Variants of an antibody Fv against an Ectothiorhodospira oxidoreductase

Our target is an oxidoreductase from Ectothiorhodospira, probably involved in sulfite reduction.

Here is the target sequence: MRDDESLPPDGSLLFGYERFVANALFYSQRPGGLGVILQPEDSLEPILPWLGRLNLIGLHFPRVADGRHYSTARLLRTRHGYQGELRATGEVYRDQLDFMRRVGFNAFQLPESEDPQAVLNGVRSPRAYPDLQYDLLRTA

And here is the starting Fv, with its heavy chain (HC) and light chain (LC) each numbered sequentially: VH: QVQLVQSGAEVKKPGASVKVSCKAFGYTFTNYLIHWVRQAPGQGLEWVGWIIMLVNMIRYAQKFQGRVTMTRDTSISTAYMELSRLRSDDTAVYYCARNDIFTEVNEIDYWGQGTMVTVSS VL: DIQMTQSPSSVSASVGDRVTIACQASQSISSSLNWYQQRPGKAPQLLIYKASTLQSGVPSRFSGSGSGTDFTLTINSLQPEDFATYYCQQSYDEYSTFGGGTKLEIK

Predicted starting complex, target first:
């Protein structure tokens, strides 16, 4: 119900997986940026038809030791050719970033305990709506 | 076939250092991480730490922090563990073990044969 | 540190028996628990990962259950080759921990 509340007429939005999959056709017709956040257990298959439309895919790491989204990232980049923003969220810390870049991540949402100002180019703070908000990357 | 082959047994005096090697065969070395786990005679398994082969991302058990160094040489598919300031209670079999970094639970799927390190006067 | 407590420390059983081994974590580790078998003089081998998933090649008489803090390994119809030491391991955080082991002896 909360996920189906009225949306702003334009602007970039970031949705949870279940809400996105349930409404993807409708959301894909909006102007502006479109993003989705996946949990490690979420299947890629339902979002594959929308990769050309998705400006942002967020992959949530519930724990540092959870490596499932490294596989997800590699599949998105190599097998499926996703070229948009691929953002790591959740338990993401500075010493993982070099490895995350090598597997295909190009943006990082650090926990509040990390200093985002010390993080390299590519980290974006999502705008929430209500809890999550998509902010388009600055273009070259 | 996947295989981890470790260097031979070592006898050391207290205060010395030991460096154990672990050479990998039969898989893409840089897609995995290597755990080091030790087992004192008659005792259980004790995790020492892990190192990711592709990048310099390392975790050590707190007990070994400051005495252990894990490195790798990807050109020869070899991981290393060096333990310094050895004590008699460091006497143990040291195992290297492979872990696929693309899983939820980071389970160890293959183990080396073990390297006995004996620390005695 | 997440502490892993195994019980019992040893158990004596006969071929054909059903044996259970318990493992308790000091905090919830969800299903991030693995079981290993170590035969005398050998390196350990993975039996079960994600608390309940059998590794390829492991006989179906082995099973794992549990989530959160309490986990069990069950061996149905014990065979002579099952006499070994069993270890649980948490991989929930980045600093892995093993239980103390359970030695399974033939009686």
């Amino acid at each position: 119900m909360r996920d189906d509340e009225s949306l702003p007429p334009d602007g970039s939005l970031l949705f949870g997986y279940e809400r996105f999959v349930a409404n993807a056709l409708f959301y894909s017709q909006r102007p502006g940026g479109l993003g989705v956040i996946l949990q490690p257990e979420d299947s890629l298959e339902p979002i594959l038809p929308w990769l050309g439309r998705l400006n942002l895919i967020g992959l949530h790491f519930p724990r540092v030791a959870d490596g499932r989204h490294y596989s997800t990232a590699r599949l998105l980049r190599t097998r499926h050719g996703y070229q948009g923003e691929l953002r790591a969220t959740g338990e993401v810390y500075r010493d993982q970033l070099d490895f995350m870049r090598r597997v295909g991540f190009n943006a990082f949402q650090l926990p509040e305990s990390e200093d985002p100002q010390a993080v390299l180019n590519g980290v974006r703070s999502p705008r929430a709506y209500p809890d999550l908000q998509y902010d388009l990357l600055r273009t070259a | 076939q996947v295989q981890l082959v470790q260097s031979g047994a070592e006898v050391k005096k207290p205060g010395a250092s030991v460096k154990v090697s672990c050479k990998a065969f039969g898989y893409t070395f840089t897609n995995y991480l290597i755990h080091w786990v030790r087992q004192a005679p008659g005792q259980g398994l004790e995790w020492v730490g892990w190192i990711i082969m592709l990048v310099n991302m390392i975790r050590y058990a707190q007990k070994f922090q400051g005495r252990v160094t894990m490195t790798r040489d990807t050109s020869i598919s070899t991981a290393y563990m060096e333990l310094s300031r050895l004590r008699s209670d460091d006497t143990a079999v040291y195992y290297c073990a492979r872990n696929d970094i693309f899983t939820e639970v980071n389970e160890i799927d293959y183990w080396g044969q073990g390297t006995m390190v004996t620390v005695s006067s | 540190d997440i502490q892993m407590t195994q019980s019992p420390s040893s158990v004596s059983a006969s071929v054909g028996d059903r044996v259970t081994i318990a493992c308790q974590a000091s905090q919830s580790i969800s299903s991030s628990l693995n079981w290993y078998q170590q035969r005398p003089g050998k390196a350990p081998q993975l039996l079960i990962y994600k608390a309940s998933t059998l590794q390829s090649g492991v006989p179906s008489r082995f099973s794992g259950s549990g989530s959160g803090t309490d986990f069990t390994l069950t061996i149905n119809s014990l065979q002579p080759e099952d006499f070994a030491t069993y270890y649980c391991q948490q991989s929930y955080d980045e600093y892995s921990t093993f239980g103390g082991g359970t030695k399974l002896e033939i009686k």

All the structures and binding effects that follow are computed predictions, and none has been measured.

We begin with HC p.Phe102Leu, in CDR-H3, which is probably a weaker binder than the parent, meaning the best design so far. The phenylalanine lies against target Tyr70, Ser71, Arg74 and Val103, whereas the leucine mutant cannot be placed reliably. Leucine is hydrophobic too, so the size and flat face of the ring may be what count.

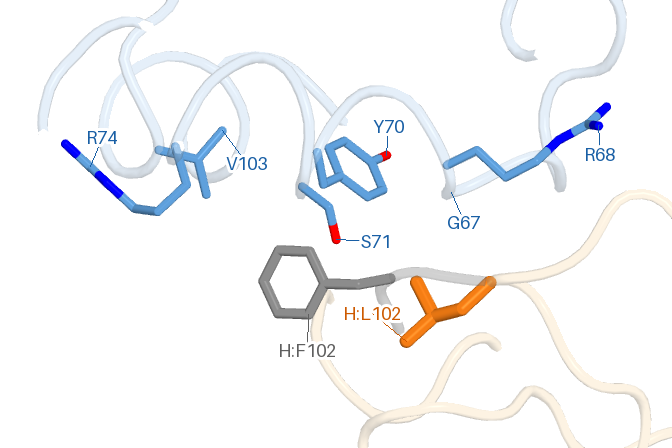
HC p.Phe102Leu, with the old side chain in gray, the new one in orange and target residues, including Tyr70, Ser71, Arg74 and Val103, in blue. The close-ups each come from a single predicted structure, whose polar contacts are dashed; the description keeps to bonds found in a majority of the models.

LC p.Ser32Thr, in CDR-L1, is predicted to leave the antibody about as able to bind as before. Either side chain only grazes target Arg63, so the extra methyl group seems to have little to do. LC Ser91 gains a backbone hydrogen bond to that arginine without evident benefit, and we keep the parent.

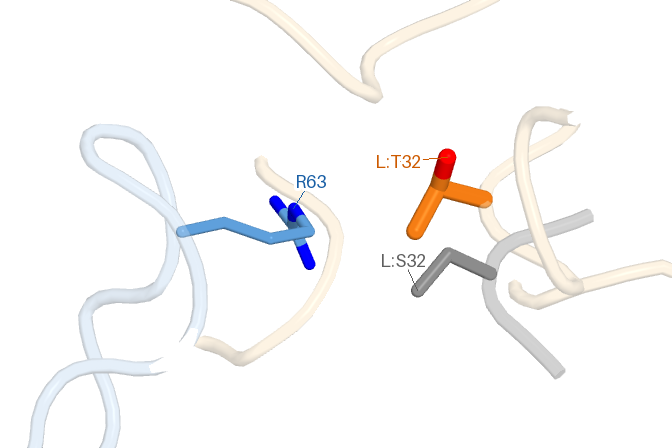
LC p.Ser32Thr beside target Arg63.

Once HC p.Met57Lys is in CDR-H2, affinity is expected to be far lower. Methionine rests on target Gln96, and with lysine we get no trustworthy complex. Both side chains are long and flexible, which suggests that the trouble is bringing a positive charge into a packed site.

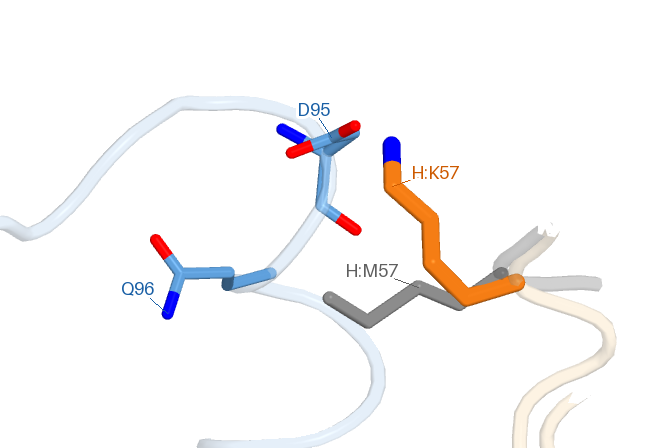
HC p.Met57Lys, laid onto the parent's pose, near target Asp95 and Gln96.

Relative to the parent, HC p.Asn106Glu makes the modelled interaction stronger. This CDR-H3 asparagine forms a hydrogen bond to the backbone of target Ala65. Glutamate instead lies against target Arg63, in the same loop, and forms a salt bridge with it. That charge pair is plausibly worth more than the bond it replaces, and this mutant becomes the parent.

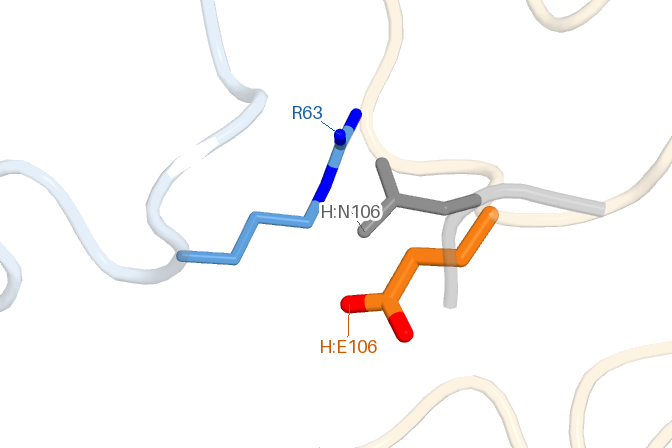
HC p.Asn106Glu and target Arg63, with the old binder laid onto the new pose.

Were this parent to take on HC p.Leu33Trp/p.Phe102Glu, the predicted result would be a large loss of binding. HC Leu33, in CDR-H1, just brushes target Ala65, while HC Phe102 now sits against target Gly67 and Arg68. The mutant has no dependable placement. Tryptophan may crowd the interface, or glutamate may be a poor substitute for the ring, but we cannot separate the two.

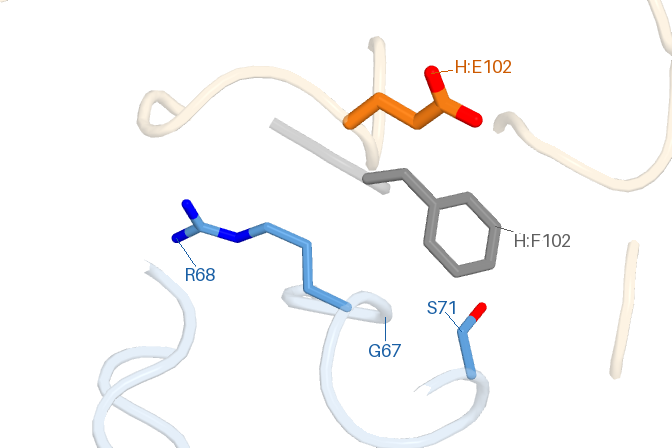
HC p.Phe102Glu, laid onto the parent's pose, near target Gly67, Arg68 and Ser71.

By the model's estimate, HC p.Phe102Gln/p.Glu104Leu would make binding much weaker. In the parent's CDR-H3, the ring covers target Gly67 and Arg68, and the glutamate hardly reaches target Arg63 and Arg68. How the mutant would sit is unclear. Losing the ring fits our other results at HC position 102, though the second change could contribute as well.

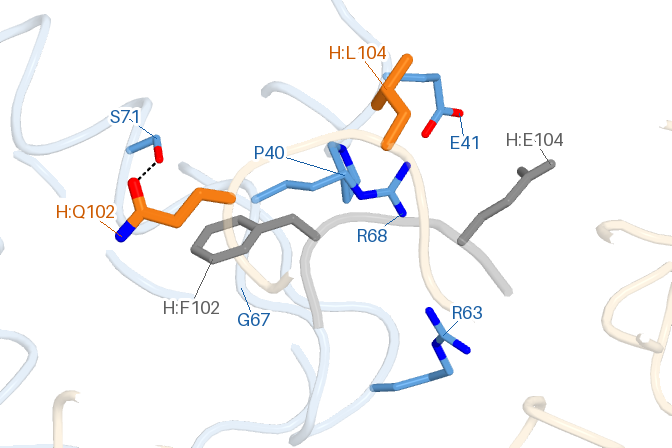
HC p.Phe102Gln/p.Glu104Leu among target residues including Arg63, Gly67, Arg68 and Ser71.

Against the parent, HC p.Glu104Asp is probably the weaker binder by a wide margin. Aspartate keeps the charge and is just one methylene shorter, yet no convincing complex emerges. The glutamate's glancing contacts with target Arg63 and Arg68 do not explain so large an effect.

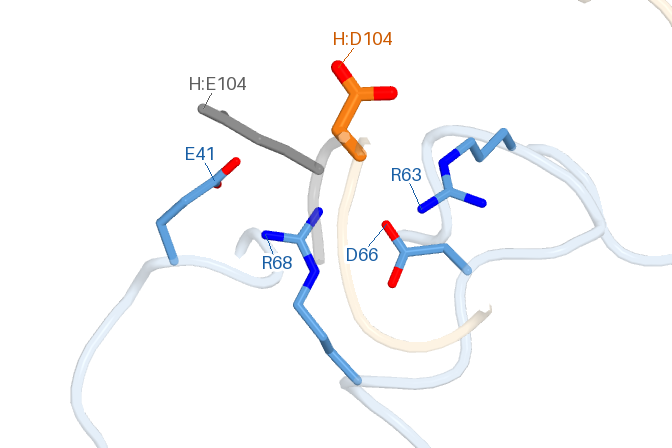
HC p.Glu104Asp, laid onto the parent's pose, near target Glu41, Arg63, Asp66 and Arg68.

Over in CDR-H2, HC p.Arg59Leu is expected to leave the antibody less able to bind. The arginine makes a salt bridge with target Asp95, on a helix. The mutant's position on the target is uncertain, but leucine has no charge to offer an aspartate, and that is the likely cost.

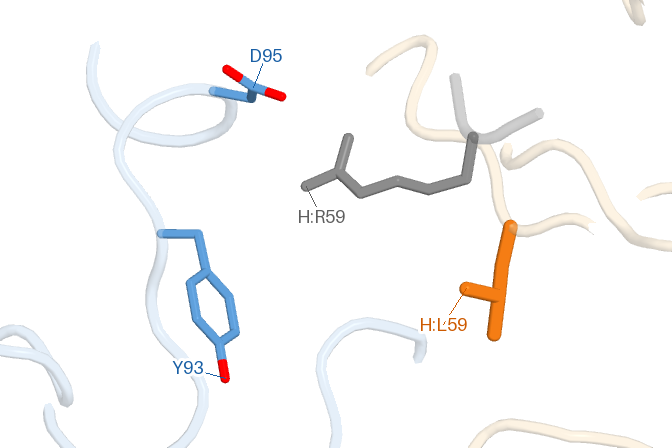
HC p.Arg59Leu beside target Tyr93 and Asp95.

With HC p.Ile101His/p.Val105Asp in CDR-H3, computed affinity is much lower. The isoleucine presses against target Gly67, and their backbones share a hydrogen bond, while the valine only skims target Arg63. The model cannot settle on an arrangement for the mutant. Both changes put polar groups in place of hydrocarbon, and either might disturb the loop's fit.

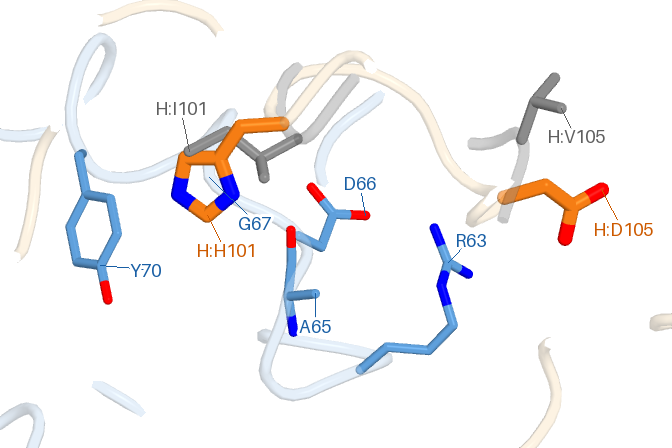
HC p.Ile101His/p.Val105Asp with target Arg63, Ala65, Asp66, Gly67 and Tyr70.

Compared with the parent, HC p.Glu104Ser makes the predicted interaction neither clearly stronger nor weaker. Serine, like glutamate, has only marginal contact with target Arg63 and Arg68. So a negative charge seems dispensable here, and shortness alone cannot account for the aspartate result. The parent stays.

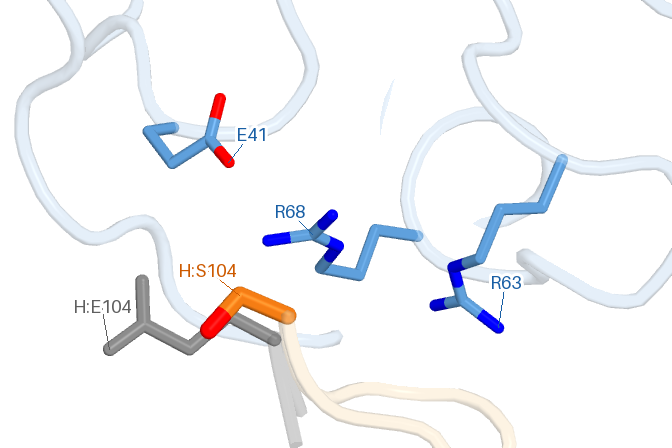
HC p.Glu104Ser near target Glu41, Arg63 and Arg68, with the old binder laid onto the new pose.

If CDR-H2 took on HC p.Val55Phe/p.Met57Trp, we would expect a severe loss of binding. The valine nestles against target Tyr70, Gln96 and Phe99, and the methionine against target Val64, Asp95 and Gln96. The mutant yields no reliable structure of the complex. Two bulky, rigid rings may overfill this patch, although either alone could be responsible.

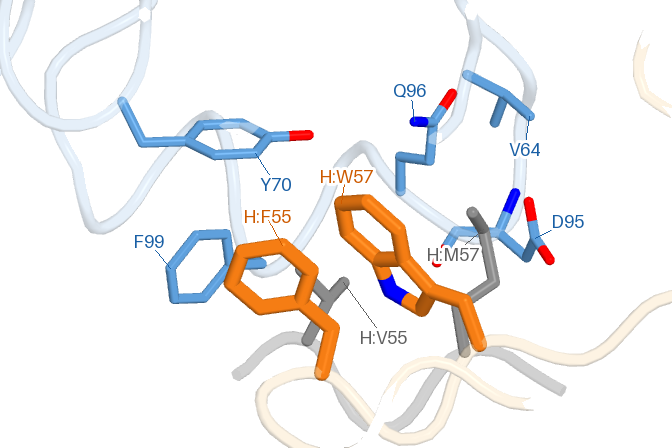
HC p.Val55Phe/p.Met57Trp with target Val64, Tyr70, Asp95, Gln96 and Phe99.

According to the prediction, HC p.Ile101Ser would make binding far weaker. Serine could in principle keep the isoleucine's backbone hydrogen bond to target Gly67, but the model finds no secure placement. I infer that the hydrophobic side chain matters too, either by covering that glycine or by holding CDR-H3 in shape.

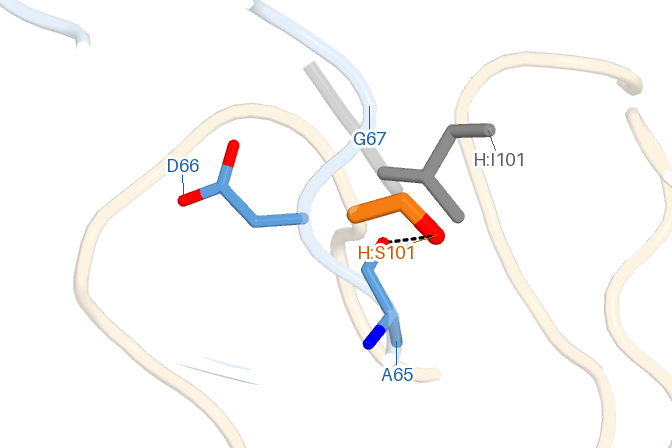
HC p.Ile101Ser beside target Ala65, Asp66 and Gly67.

Set beside the parent, HC p.Arg59Lys is predicted to be the weaker binder. The salt bridge to target Asp95 goes, and lysine finds no consistent partner. The antibody also shifts, parting HC Val55 from target Tyr70 and HC Phe102 from target Arg68. Together with the leucine mutant, this suggests that the site depends on arginine's reach and broad guanidinium group as well as its charge.

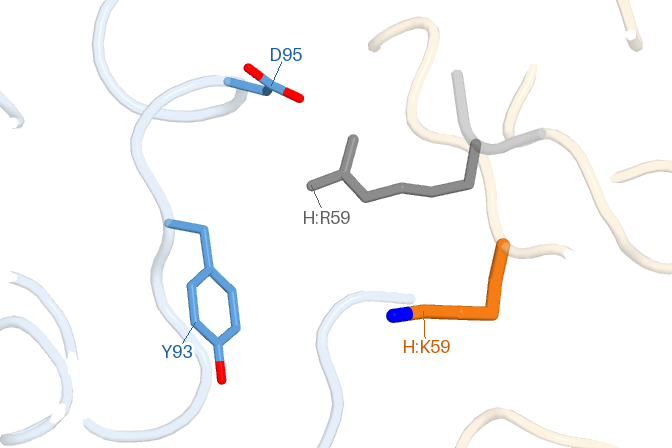
HC p.Arg59Lys beside target Tyr93 and Asp95.

HC p.Ile101Phe/LC p.Glu94Asp is computed to leave the antibody better able to bind. Phenylalanine keeps the isoleucine's packing and backbone hydrogen bond at target Gly67, and spreads onto target Ala65, Asp66 and Tyr70. In CDR-L3, the glutamate scarcely meets target Val64 and Tyr93. Aspartate tucks against target Arg63 and Val64 and hydrogen bonds to the backbone of Val64 and Ala65, though it lies near the like charge of target Glu91.

The neighbours adjust as well. HC Leu33 and Trp50 take over from HC Ile52 at target Ala65, HC Phe102 regains target Tyr70, and HC Val55 loses target Tyr70 and Gln96. A closer fit around the target loop seems the likely explanation, but we cannot credit either change alone. Both go into the new parent.

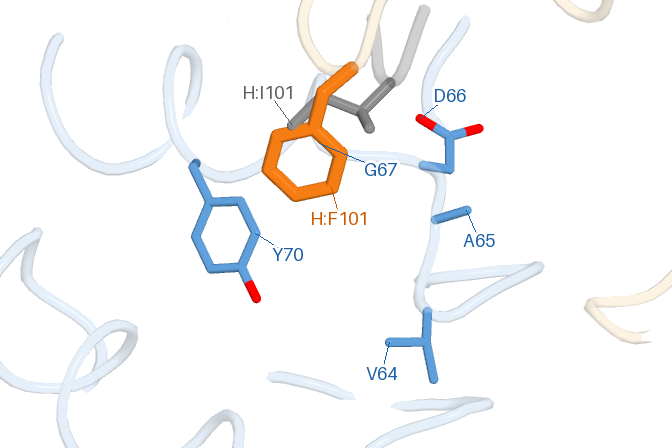
HC p.Ile101Phe with target Val64, Ala65, Asp66, Gly67 and Tyr70.

Once HC p.Leu33Asp is in CDR-H1, predicted affinity falls steeply. The leucine now lies against target Ala65, and the aspartate mutant gives no credible bound arrangement. Alanine's methyl group suits a hydrophobic neighbour, whereas a carboxylate would presumably shed water there with little in return.

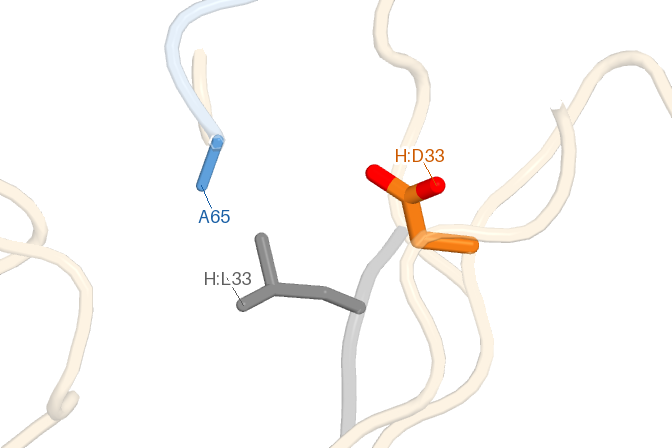
HC p.Leu33Asp beside target Ala65.

Relative to the parent, HC p.Val55Met strengthens the modelled interaction. In this parent, the CDR-H2 valine rests only on target Phe99. Methionine keeps that contact and reaches target Tyr70, while HC Met57 picks up target Val64. A longer, flexible side chain with a polarizable sulfur seems well suited to spanning two aromatic rings, and we keep the change.

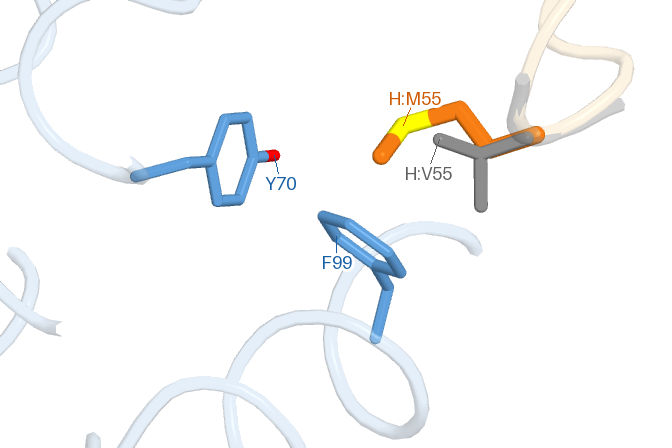
HC p.Val55Met with target Tyr70 and Phe99.

The best design in the series therefore carries HC p.Val55Met/p.Ile101Phe/p.Asn106Glu and LC p.Glu94Asp, and it is predicted to bind far better than the starting Fv, with a confidently modelled interface. Here is its sequence: VH: QVQLVQSGAEVKKPGASVKVSCKAFGYTFTNYLIHWVRQAPGQGLEWVGWIIMLMNMIRYAQKFQGRVTMTRDTSISTAYMELSRLRSDDTAVYYCARNDFFTEVEEIDYWGQGTMVTVSS VL: DIQMTQSPSSVSASVGDRVTIACQASQSISSSLNWYQQRPGKAPQLLIYKASTLQSGVPSRFSGSGSGTDFTLTINSLQPEDFATYYCQQSYDDYSTFGGGTKLEIK

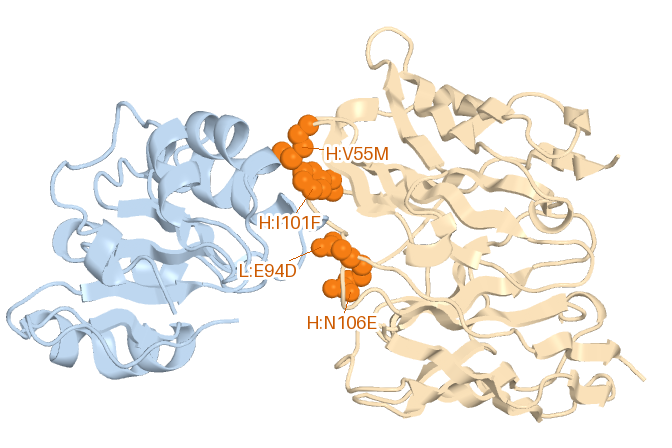
The whole final complex, with the target in pale blue, the binder in pale orange and side chains that differ from the start as orange spheres.

So what does this target want from a binder? On its helices, the predictions favor hydrophobic cover. Aromatic rings at HC positions 101 and 102 lie over target Gly67 and Tyr70, and HC Leu54 meets target Phe99. Flexible methionines do the rest, with HC Met55 spanning target Tyr70 and Phe99, and HC Met57 running from target Asp95 and Gln96 to the loop residue Val64.

Along the target loop from Arg63 to Asp66, they favor nonpolar packing from HC Leu33, Trp50 and Ile52, with backbone hydrogen bonds from HC Val105 and LC Ser91. A short carboxylate at LC position 94, tried only alongside HC Phe101, engages the target backbone. Arginine at HC position 59 and glutamate at HC position 106 are also preferred, although their earlier salt bridges do not appear in the final model.

The predictions argue against charge at HC positions 33 and 57, a small polar residue at 101, removing the ring at 102, and paired aromatics at 55 and 57. They also warn us that keeping a charge does not make a change safe, since lysine at HC position 59 and aspartate at HC position 104 both lower the expected affinity.